Design review of a nanobody against the transcriptional regulator MraZ

Target, MraZ: MFSGAFRPKVDAKGRLAIPKQYRDQLDRGAVISIGPETVLTIYPKTEWDNLRDVLRSPLTATPEQRELSRAMSALAVPCEFDAQGRVTLSHEQRRLAGIEPESTTVVIGNQTVVEIWAEARWDSYSAGAFSNFTDNVNKVTRSI

Starting nanobody: EVQLVESGGGLVQAGGSLRLSCVASGITISNDVLAWYRQPPGNERDWVATIVDELKVYADSVKGRFTVSRDNAKNTLYLQMNSLEPEDTATYYCWDQDEFIWGQGTLVTVSS

Co-folded model of the target and the binder:
């Protein structure tokens, strides 16, 4: 279970420190890819398997889901930590996520996954999400 | 046991060609997402190519020179490397994204 938010810098080589409390839950393997809506996401193996099963189901997957699965798979890199607890983001991943060299990111635990945001994108997104909080809670609670 | 075994590396002169193989055992790779990575001496591992169904994607540095393919009947992933350059010198690894497993690597040395 991943929770909290951190603001590390990415270095000139695209390496980004991931908090130890997250890394301890990723020791059985993980990948970094884009999530739905182009947010860079660290998927533990179990969550990657679940997502693949949903998006590539021969019985239920739509053409849009299969297309998303291909894009996420093509952009996925192994999530491996160096001796300093850093992952390397690919150039294409950084380009899609709007992450500039040596910039600040926001690393967020989202329950089953870890999200990596360009700081400006997170600040813009979170301003809207927090201002709409009551409406979103009402919509979500009605659907469960 | 589930494993991936690379072969086909060796010493080649610049401008030459090599074909790498990655044979899977203990699993069937026909529907898996598969990739080639390489690690130059003293450097970090770099992405080379990925195959997803019929989609093949390549790093800019190898585009037009390298071709990834798979032969499902032989349970084997291939990397055809043409017009090799000294900068292509590295240990090449295959990776199965569905199983989260790596091969042990095969060394390619390109001399000028």
């Amino acid at each position: 279970m991943f929770s909290g938010a951190f603001r590390p810098k990415v270095d000139a080589k695209g390496r980004l420190a991931i908090p130890k409390q997250y890394r301890d839950q990723l020791d059985r393997g993980a990948v970094i890819s884009i999530g739905p809506e182009t947010v860079l996401t660290i998927y533990p193996k179990t969550e990657w398997d679940n997502l693949r099963d949903v998006l590539r189901s021969p019985l239920t997957a739509t053409p849009e889901q299969r297309e998303l699965s291909r894009a996420m798979s093509a952009l996925a890199v192994p999530c491996e930590f160096d001796a300093q607890g850093r992952v390397t983001l690919s150039h294409e991943q950084r380009r899609l996520a709007g992450i500039e060299p040596e910039s600040t990111t926001v690393v967020i635990g989202n329950q089953t996954v870890v999200e990596i945001w360009a700081e400006a994108r997170w600040d813009s997104y979170s301003a809207g999400a927090f201002s709409n909080f009551t409406d979103n809670v009402n919509k979500v609670t009605r659907s469960i | 046991e589930v494993q991936l075994v690379e072969s086909g590396g060796g010493l080649v002169q610049a401008g030459g060609s090599l074909r790498l193989s990655c044979v899977a055992s203990g699993i069937t790779i026909s529907n898996d997402v598969l990739a080639w990575y390489r690690q130059p001496p003293g450097n970090e591992r770099d992405w080379v190519a990925t195959i997803v169904d019929e989609l093949k994607v390549y790093a800019d540095s190898v585009k037009g020179r390298f071709t990834v393919s798979r032969d499902n009947a032989k349970n084997t992933l291939y990397l055809q490397m043409n017009s090799l350059e000294p900068e292509d010198t590295a240990t090449y690894y295959c990776w199965d994204q569905d199983e989260f497993i790596w091969g042990q690597g095969t060394l390619v040395t390109v001399s000028s």

The site on MraZ combined helical residues (K45, W48, D49, R52, R56, R70, S73 and A74), strand residues (R15, A30 and V31) and loop residues (G29, A76, V77, P78 and E80). In the starting model, the nanobody's CDR3 lay against the target's G29 to V31, K45, W48, R52, S73 and P78. CDR1 and CDR2 met S73, and CDR2 also reached R56 and R70. The framework took part as well, with the binder's Y37 and W102 on the target's P78, and salt bridges from the binder's E44 and R45 to the target's R15 and E80, respectively.

All structures and effects on binding described here were computed, and none was measured. Residues are numbered sequentially along each chain, without an antibody numbering scheme. Mutations were always in the binder, and each variant was built on and compared with the baseline, the best design up to that point.

Variant D98L was predicted to behave as a binder equivalent to the baseline. In CDR3, D98 had made a backbone hydrogen bond to the target's K45, and had both packed and formed a salt bridge with the target's R52. Leucine kept the backbone bond and the packing but gave up the charge pair. The salt bridge therefore seemed dispensable, and with nothing gained, the starting design remained the baseline.

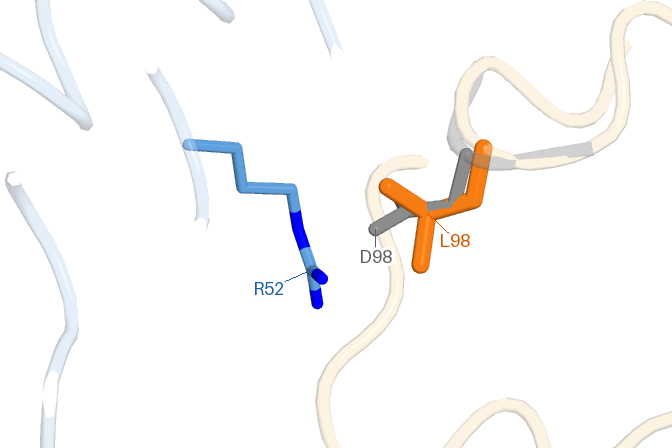
D98L beside the target's R52, with the old side chain in gray, the new one in orange and target residues in blue. Here and below, any dashes link polar atoms that lie close in one sampled model; the text follows the consensus of the predictions, so the two can differ.

The T28A/E54D variant was expected to bind about as well as the baseline. Neither position 28 in CDR1 nor position 54 in CDR2 had a lasting contact with MraZ, before or after mutation. Trimming side chains that did no work at the interface plausibly mattered little, and neither change was kept.

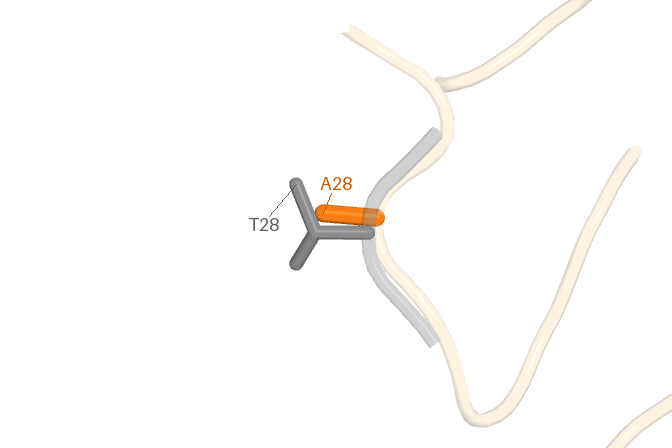
T28A, with no target residue near enough to be drawn.

With T50L/F100Y present, the predicted hold on the target loosened greatly. T50 in CDR2 had only grazed the target's A74, whereas F100 in CDR3 had packed against its G29, A30, V31, K45 and W48. The variant could not be placed reliably on MraZ, so there were no new contacts to read. A tyrosine hydroxyl might have been awkward in that largely nonpolar patch, or leucine too bulky at position 50, but the two effects could not be separated.

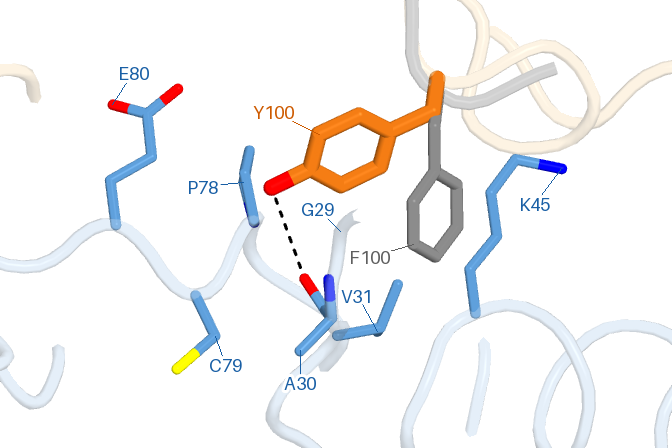
F100Y among the target's G29, A30, V31, K45, P78, C79 and E80.

Modelled binding with W95N/Q97Y worsened sharply. Both positions lay in CDR3, where W95 had covered the target's V31 and P78, and Q97 had packed on its W48 and S73 while hydrogen bonding to the side chain and backbone of S73. No dependable complex emerged. The pair removed a broad nonpolar surface and replaced a slender amide with a ring, and either change could have been responsible.

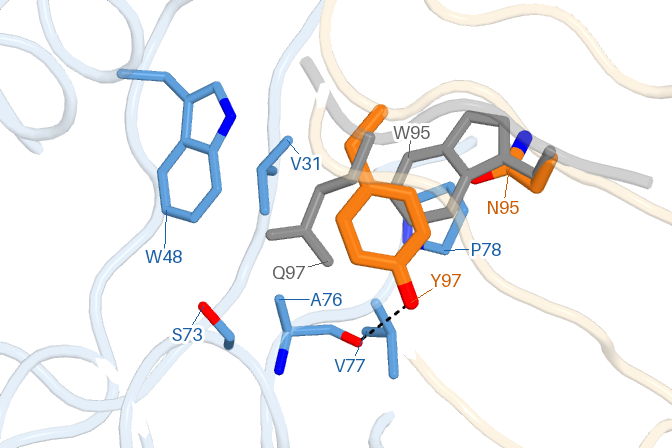
W95N and Q97Y with the target's V31, W48, S73, A76, V77 and P78.

Had F100L been adopted, the target would have been held much more weakly, according to the prediction. Leucine still packed on the target's G29, A30, V31 and K45 but no longer reached W48. The binder's Q97 also lost a hydrogen bond to the target's S73, and new packing of its W102 on the target's E80 did not compensate. Hydrophobicity alone was evidently insufficient at position 100, where the side chain appeared to need enough reach to meet W48.

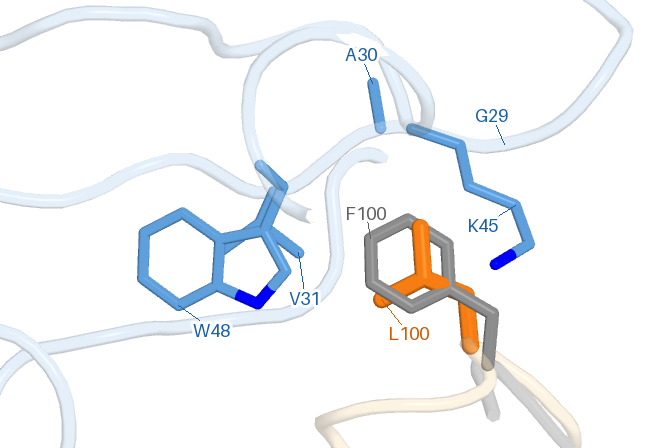
F100L with the target's G29, A30, V31, K45 and W48.

The V52A variant was dropped, with a large predicted loss of binding. The valine in CDR2 had packed against the target's R70 and S73, and with alanine the model found no trustworthy binding arrangement. Removing just two methyl groups had been enough, which suggested that this small nonpolar contact helped to seat CDR2.

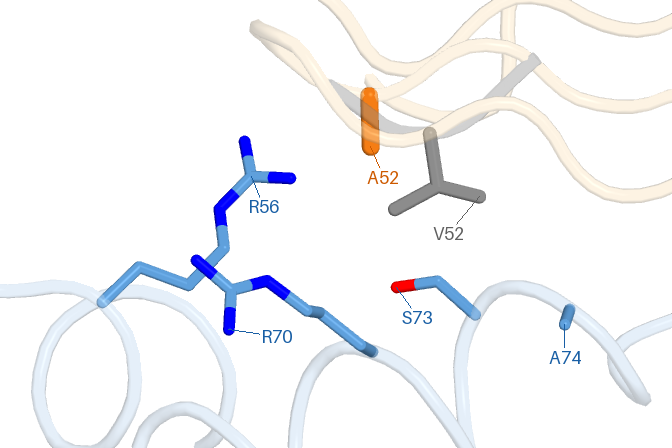
V52A with the target's R56, R70, S73 and A74.

Variant D98R behaved as an improved binder in the model and became the baseline. Arginine preserved the backbone hydrogen bond to the target's K45, but exchanged the salt bridge and packing with the target's R52 for a like charge close to it. That would ordinarily be unfavorable, and the contacts did not explain the gain. As with D98L, though, the position did not appear to need an acid.

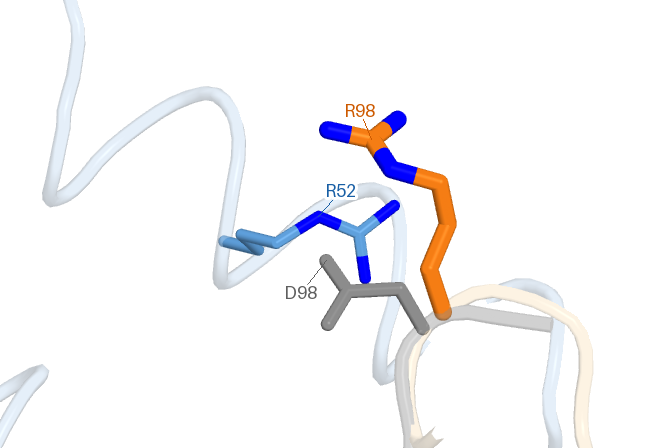
D98R beside the target's R52.

The V33E/W95F variant was predicted to bind far less avidly than the baseline. V33 in CDR1 had packed on the target's S73, and W95 on its V31 and P78. The variant yielded no credible docked structure. Glutamate put a charge at a nonpolar contact while phenylalanine offered a smaller ring than tryptophan, and the loss could not be assigned to either alone.

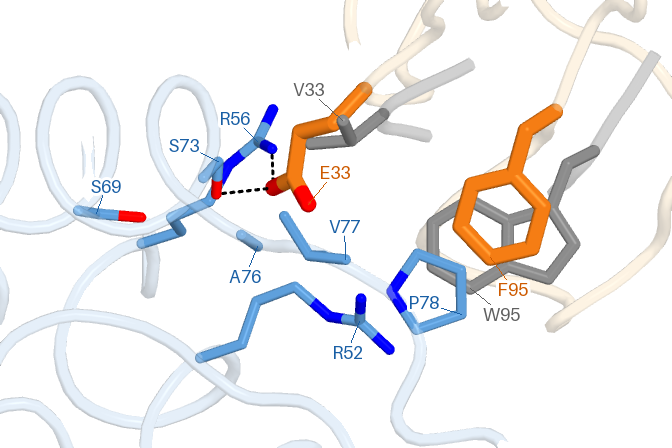
V33E and W95F with the target's R52, R56, S69, S73, A76, V77 and P78.

Once Q97E was present, the computed hold on MraZ became much looser. Glutamine had packed on the target's W48 and S73 and hydrogen bonded to S73, whereas the glutamate variant had no well-defined position on the target. The two side chains are almost the same shape, so the likely cause was chemical. Glutamate cannot donate a hydrogen bond as the amide can, and its charge is costly to bury beside a tryptophan.

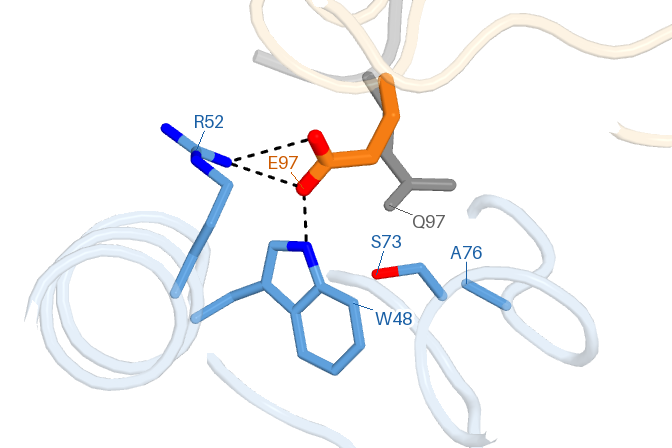
Q97E with the target's W48, R52, S73 and A76.

Predicted binding with V33P/R98H improved, and both mutations passed into the baseline. Proline packed on the target's S73 as valine had. Histidine kept the backbone hydrogen bond to the target's K45, restored packing on the target's R52 and removed the clash of like charges. A mostly neutral ring may have suited that arginine better, and proline may have stiffened CDR1, but neither mutation was tested alone.

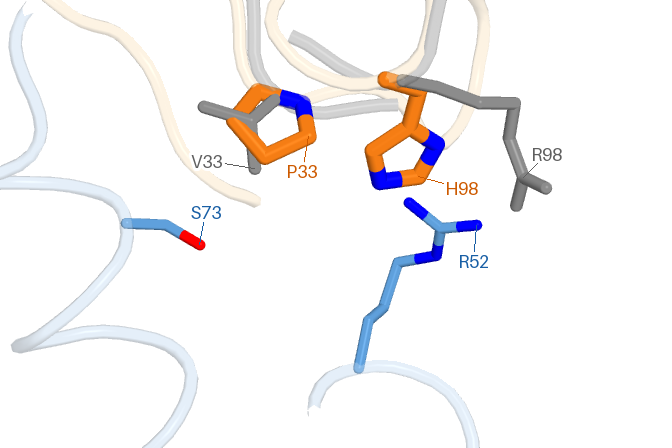
V33P and R98H with the target's R52 and S73.

With F100M adopted, the target was expected to be held more tightly, and this variant became the baseline. Methionine maintained phenylalanine's packing on the target's G29, A30, V31, K45 and W48, and the binder's Q97 gained a hydrogen bond to W48. The contrast with leucine, tried on an earlier baseline, was instructive. A longer, unbranched and flexible side chain could apparently span the patch, perhaps also leaving Q97 room to settle.

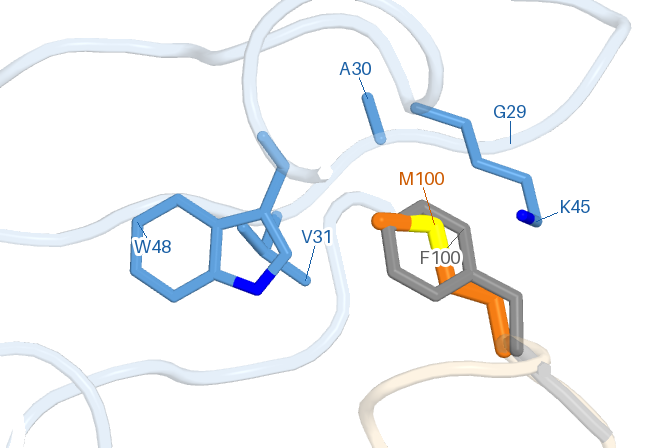
F100M with the target's G29, A30, V31, K45 and W48.

The P33N variant was set aside, as its predicted binding was far worse. Asparagine replaced the packing on the target's S73 with a hydrogen bond, and contacts shifted across the interface. The binder's D32 gained a salt bridge to the target's R52, while W95 and Q97 picked up the target's V77 and A76, respectively. Lost were the binder's E44 salt bridge to R15, its V52 packing on A74 and its Q97 hydrogen bond to W48. Position 33 seemed to prefer compact nonpolar packing, and the new polar contacts did not make up for the disturbance.

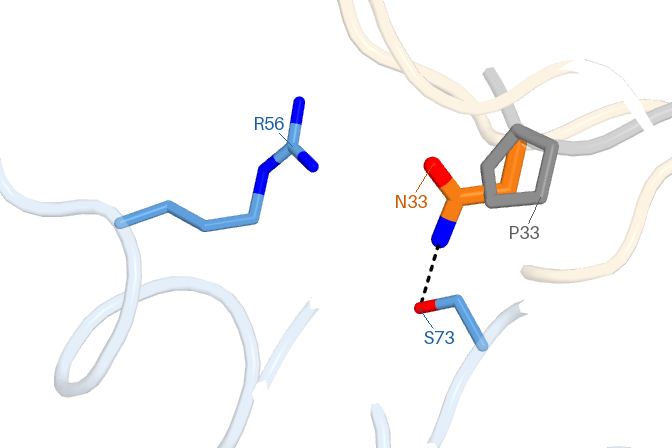
P33N with the target's R56 and S73.

Variant W95Y was modelled as a compromised binder and was not kept. Tyrosine stayed on the target's P78 but lost V31, and the binder's V52 and Q97 lost their packing on A74 and hydrogen bond to W48, respectively. A new backbone hydrogen bond from the binder's N31 to the target's R52, and packing of the binder's D53 on R70, did not offset this. Tryptophan's double ring was probably needed to bridge V31 and P78, a reading consistent with both earlier paired variants at this position.

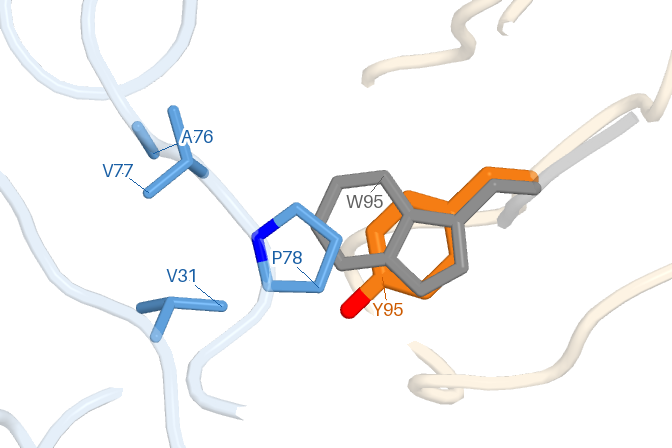
W95Y with the target's V31, A76, V77 and P78.

The V52G variant was likely, on the prediction, to bind much less avidly than the baseline. Valine by then packed on the target's R70, S73 and A74, and glycine made no stable contact. The binder's D53 lost its salt bridge to R70, L55 lost its packing on that same arginine, and Q97 lost its hydrogen bond to W48 while gaining packing on A76. The spread of the damage suggested that valine also positioned its CDR2 neighbors.

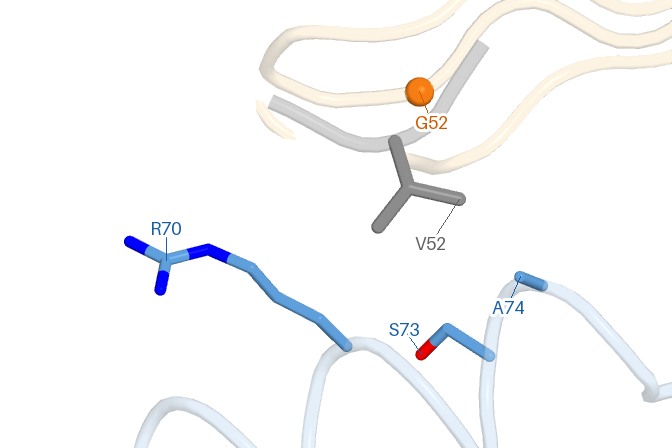
V52G with the target's R70, S73 and A74.

When V52A was introduced again, now on the newer baseline, the predicted hold loosened. Alanine only brushed the target's R70, S73 and A74, although the binder's D53 gained packing on R70. The loss was plain but smaller than on the starting design, possibly because the accepted mutations steadied the complex. Both alanine and glycine thus seemed too small for this spot, and valine stayed.

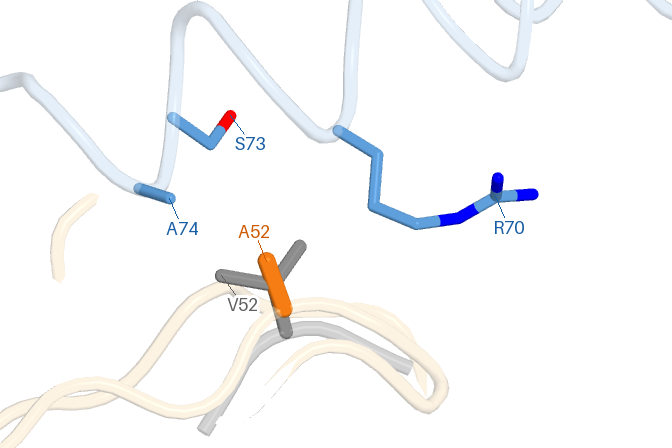
V52A with the target's R70, S73 and A74.

Computed binding with D53A/E99S worsened greatly. D53 in CDR2 had formed salt bridges with the target's R56 and R70, whereas alanine had no persistent contact, and the binder's L55 also came off R70. Position 99 in CDR3 only skimmed the target's K45 as either glutamate or serine. The lost salt bridges were the likelier cause, though the paired change did not prove it.

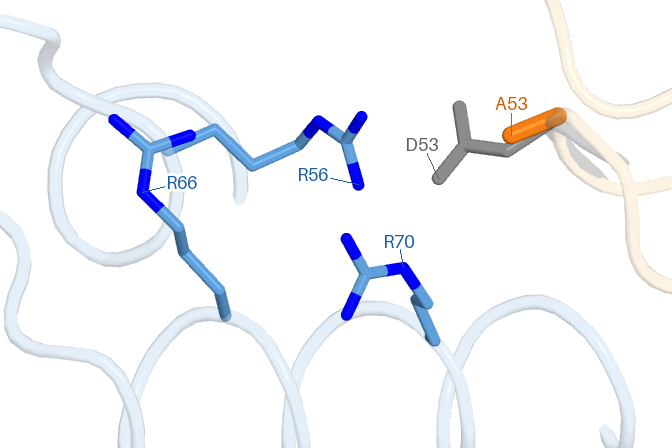
D53A with the target's R56, R66 and R70.

Had D53G been adopted, MraZ would have been held more weakly by the model's estimate. Glycine gave up the salt bridges to the target's R56 and R70 and put nothing in their place. This single mutation supported a real role for the aspartate, although the decline was smaller than with D53A/E99S. Unlike the acid at position 98, the one at 53 appeared to be worth keeping.

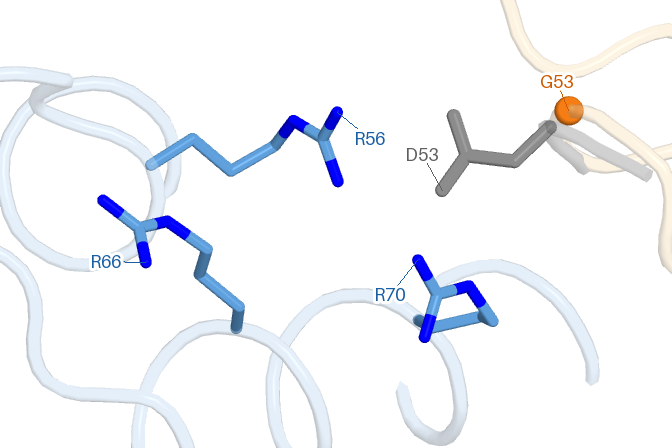
D53G with the target's R56, R66 and R70.

The best design overall carried V33P/D98H/F100M. It was predicted to bind far better than the starting nanobody, and its interface was modelled with confidence.

Final nanobody: EVQLVESGGGLVQAGGSLRLSCVASGITISNDPLAWYRQPPGNERDWVATIVDELKVYADSVKGRFTVSRDNAKNTLYLQMNSLEPEDTATYYCWDQHEMIWGQGTLVTVSS

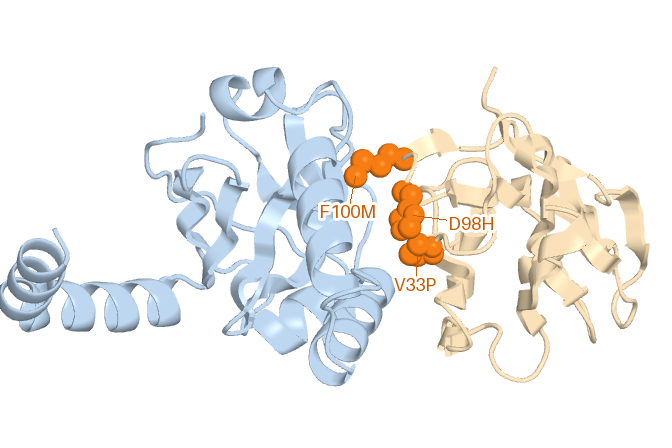
The whole final complex, with MraZ in pale blue, the binder in pale orange and the side chains that differ from the start as orange spheres.

Against this face of MraZ, the predictions favored a well-filled nonpolar core in CDR3, with tryptophan at binder position 95 across the target's V31 and P78, and methionine at 100 reaching from G29, A30 and V31 to K45 and W48. They favored a neutral glutamine at 97 for hydrogen bonds to the target's W48 and S73, and a compact nonpolar residue at 33 on S73. In CDR2 they favored valine at 52 against the target's R70, S73 and A74, with aspartate at 53 pairing with R56 and R70. Position 98 was more permissive, holding its backbone bond to the target's K45 with every side chain tried, and histidine there, together with proline at 33, was the preferred combination. The framework contacts of the binder's Y37, E44, R45 and W102 persisted in the final model but were never tested by mutation. The changes that the predictions argued against were smaller side chains at 52 or 95, leucine at 100, a negative charge at 97, a polar residue at 33 and loss of the acid at 53.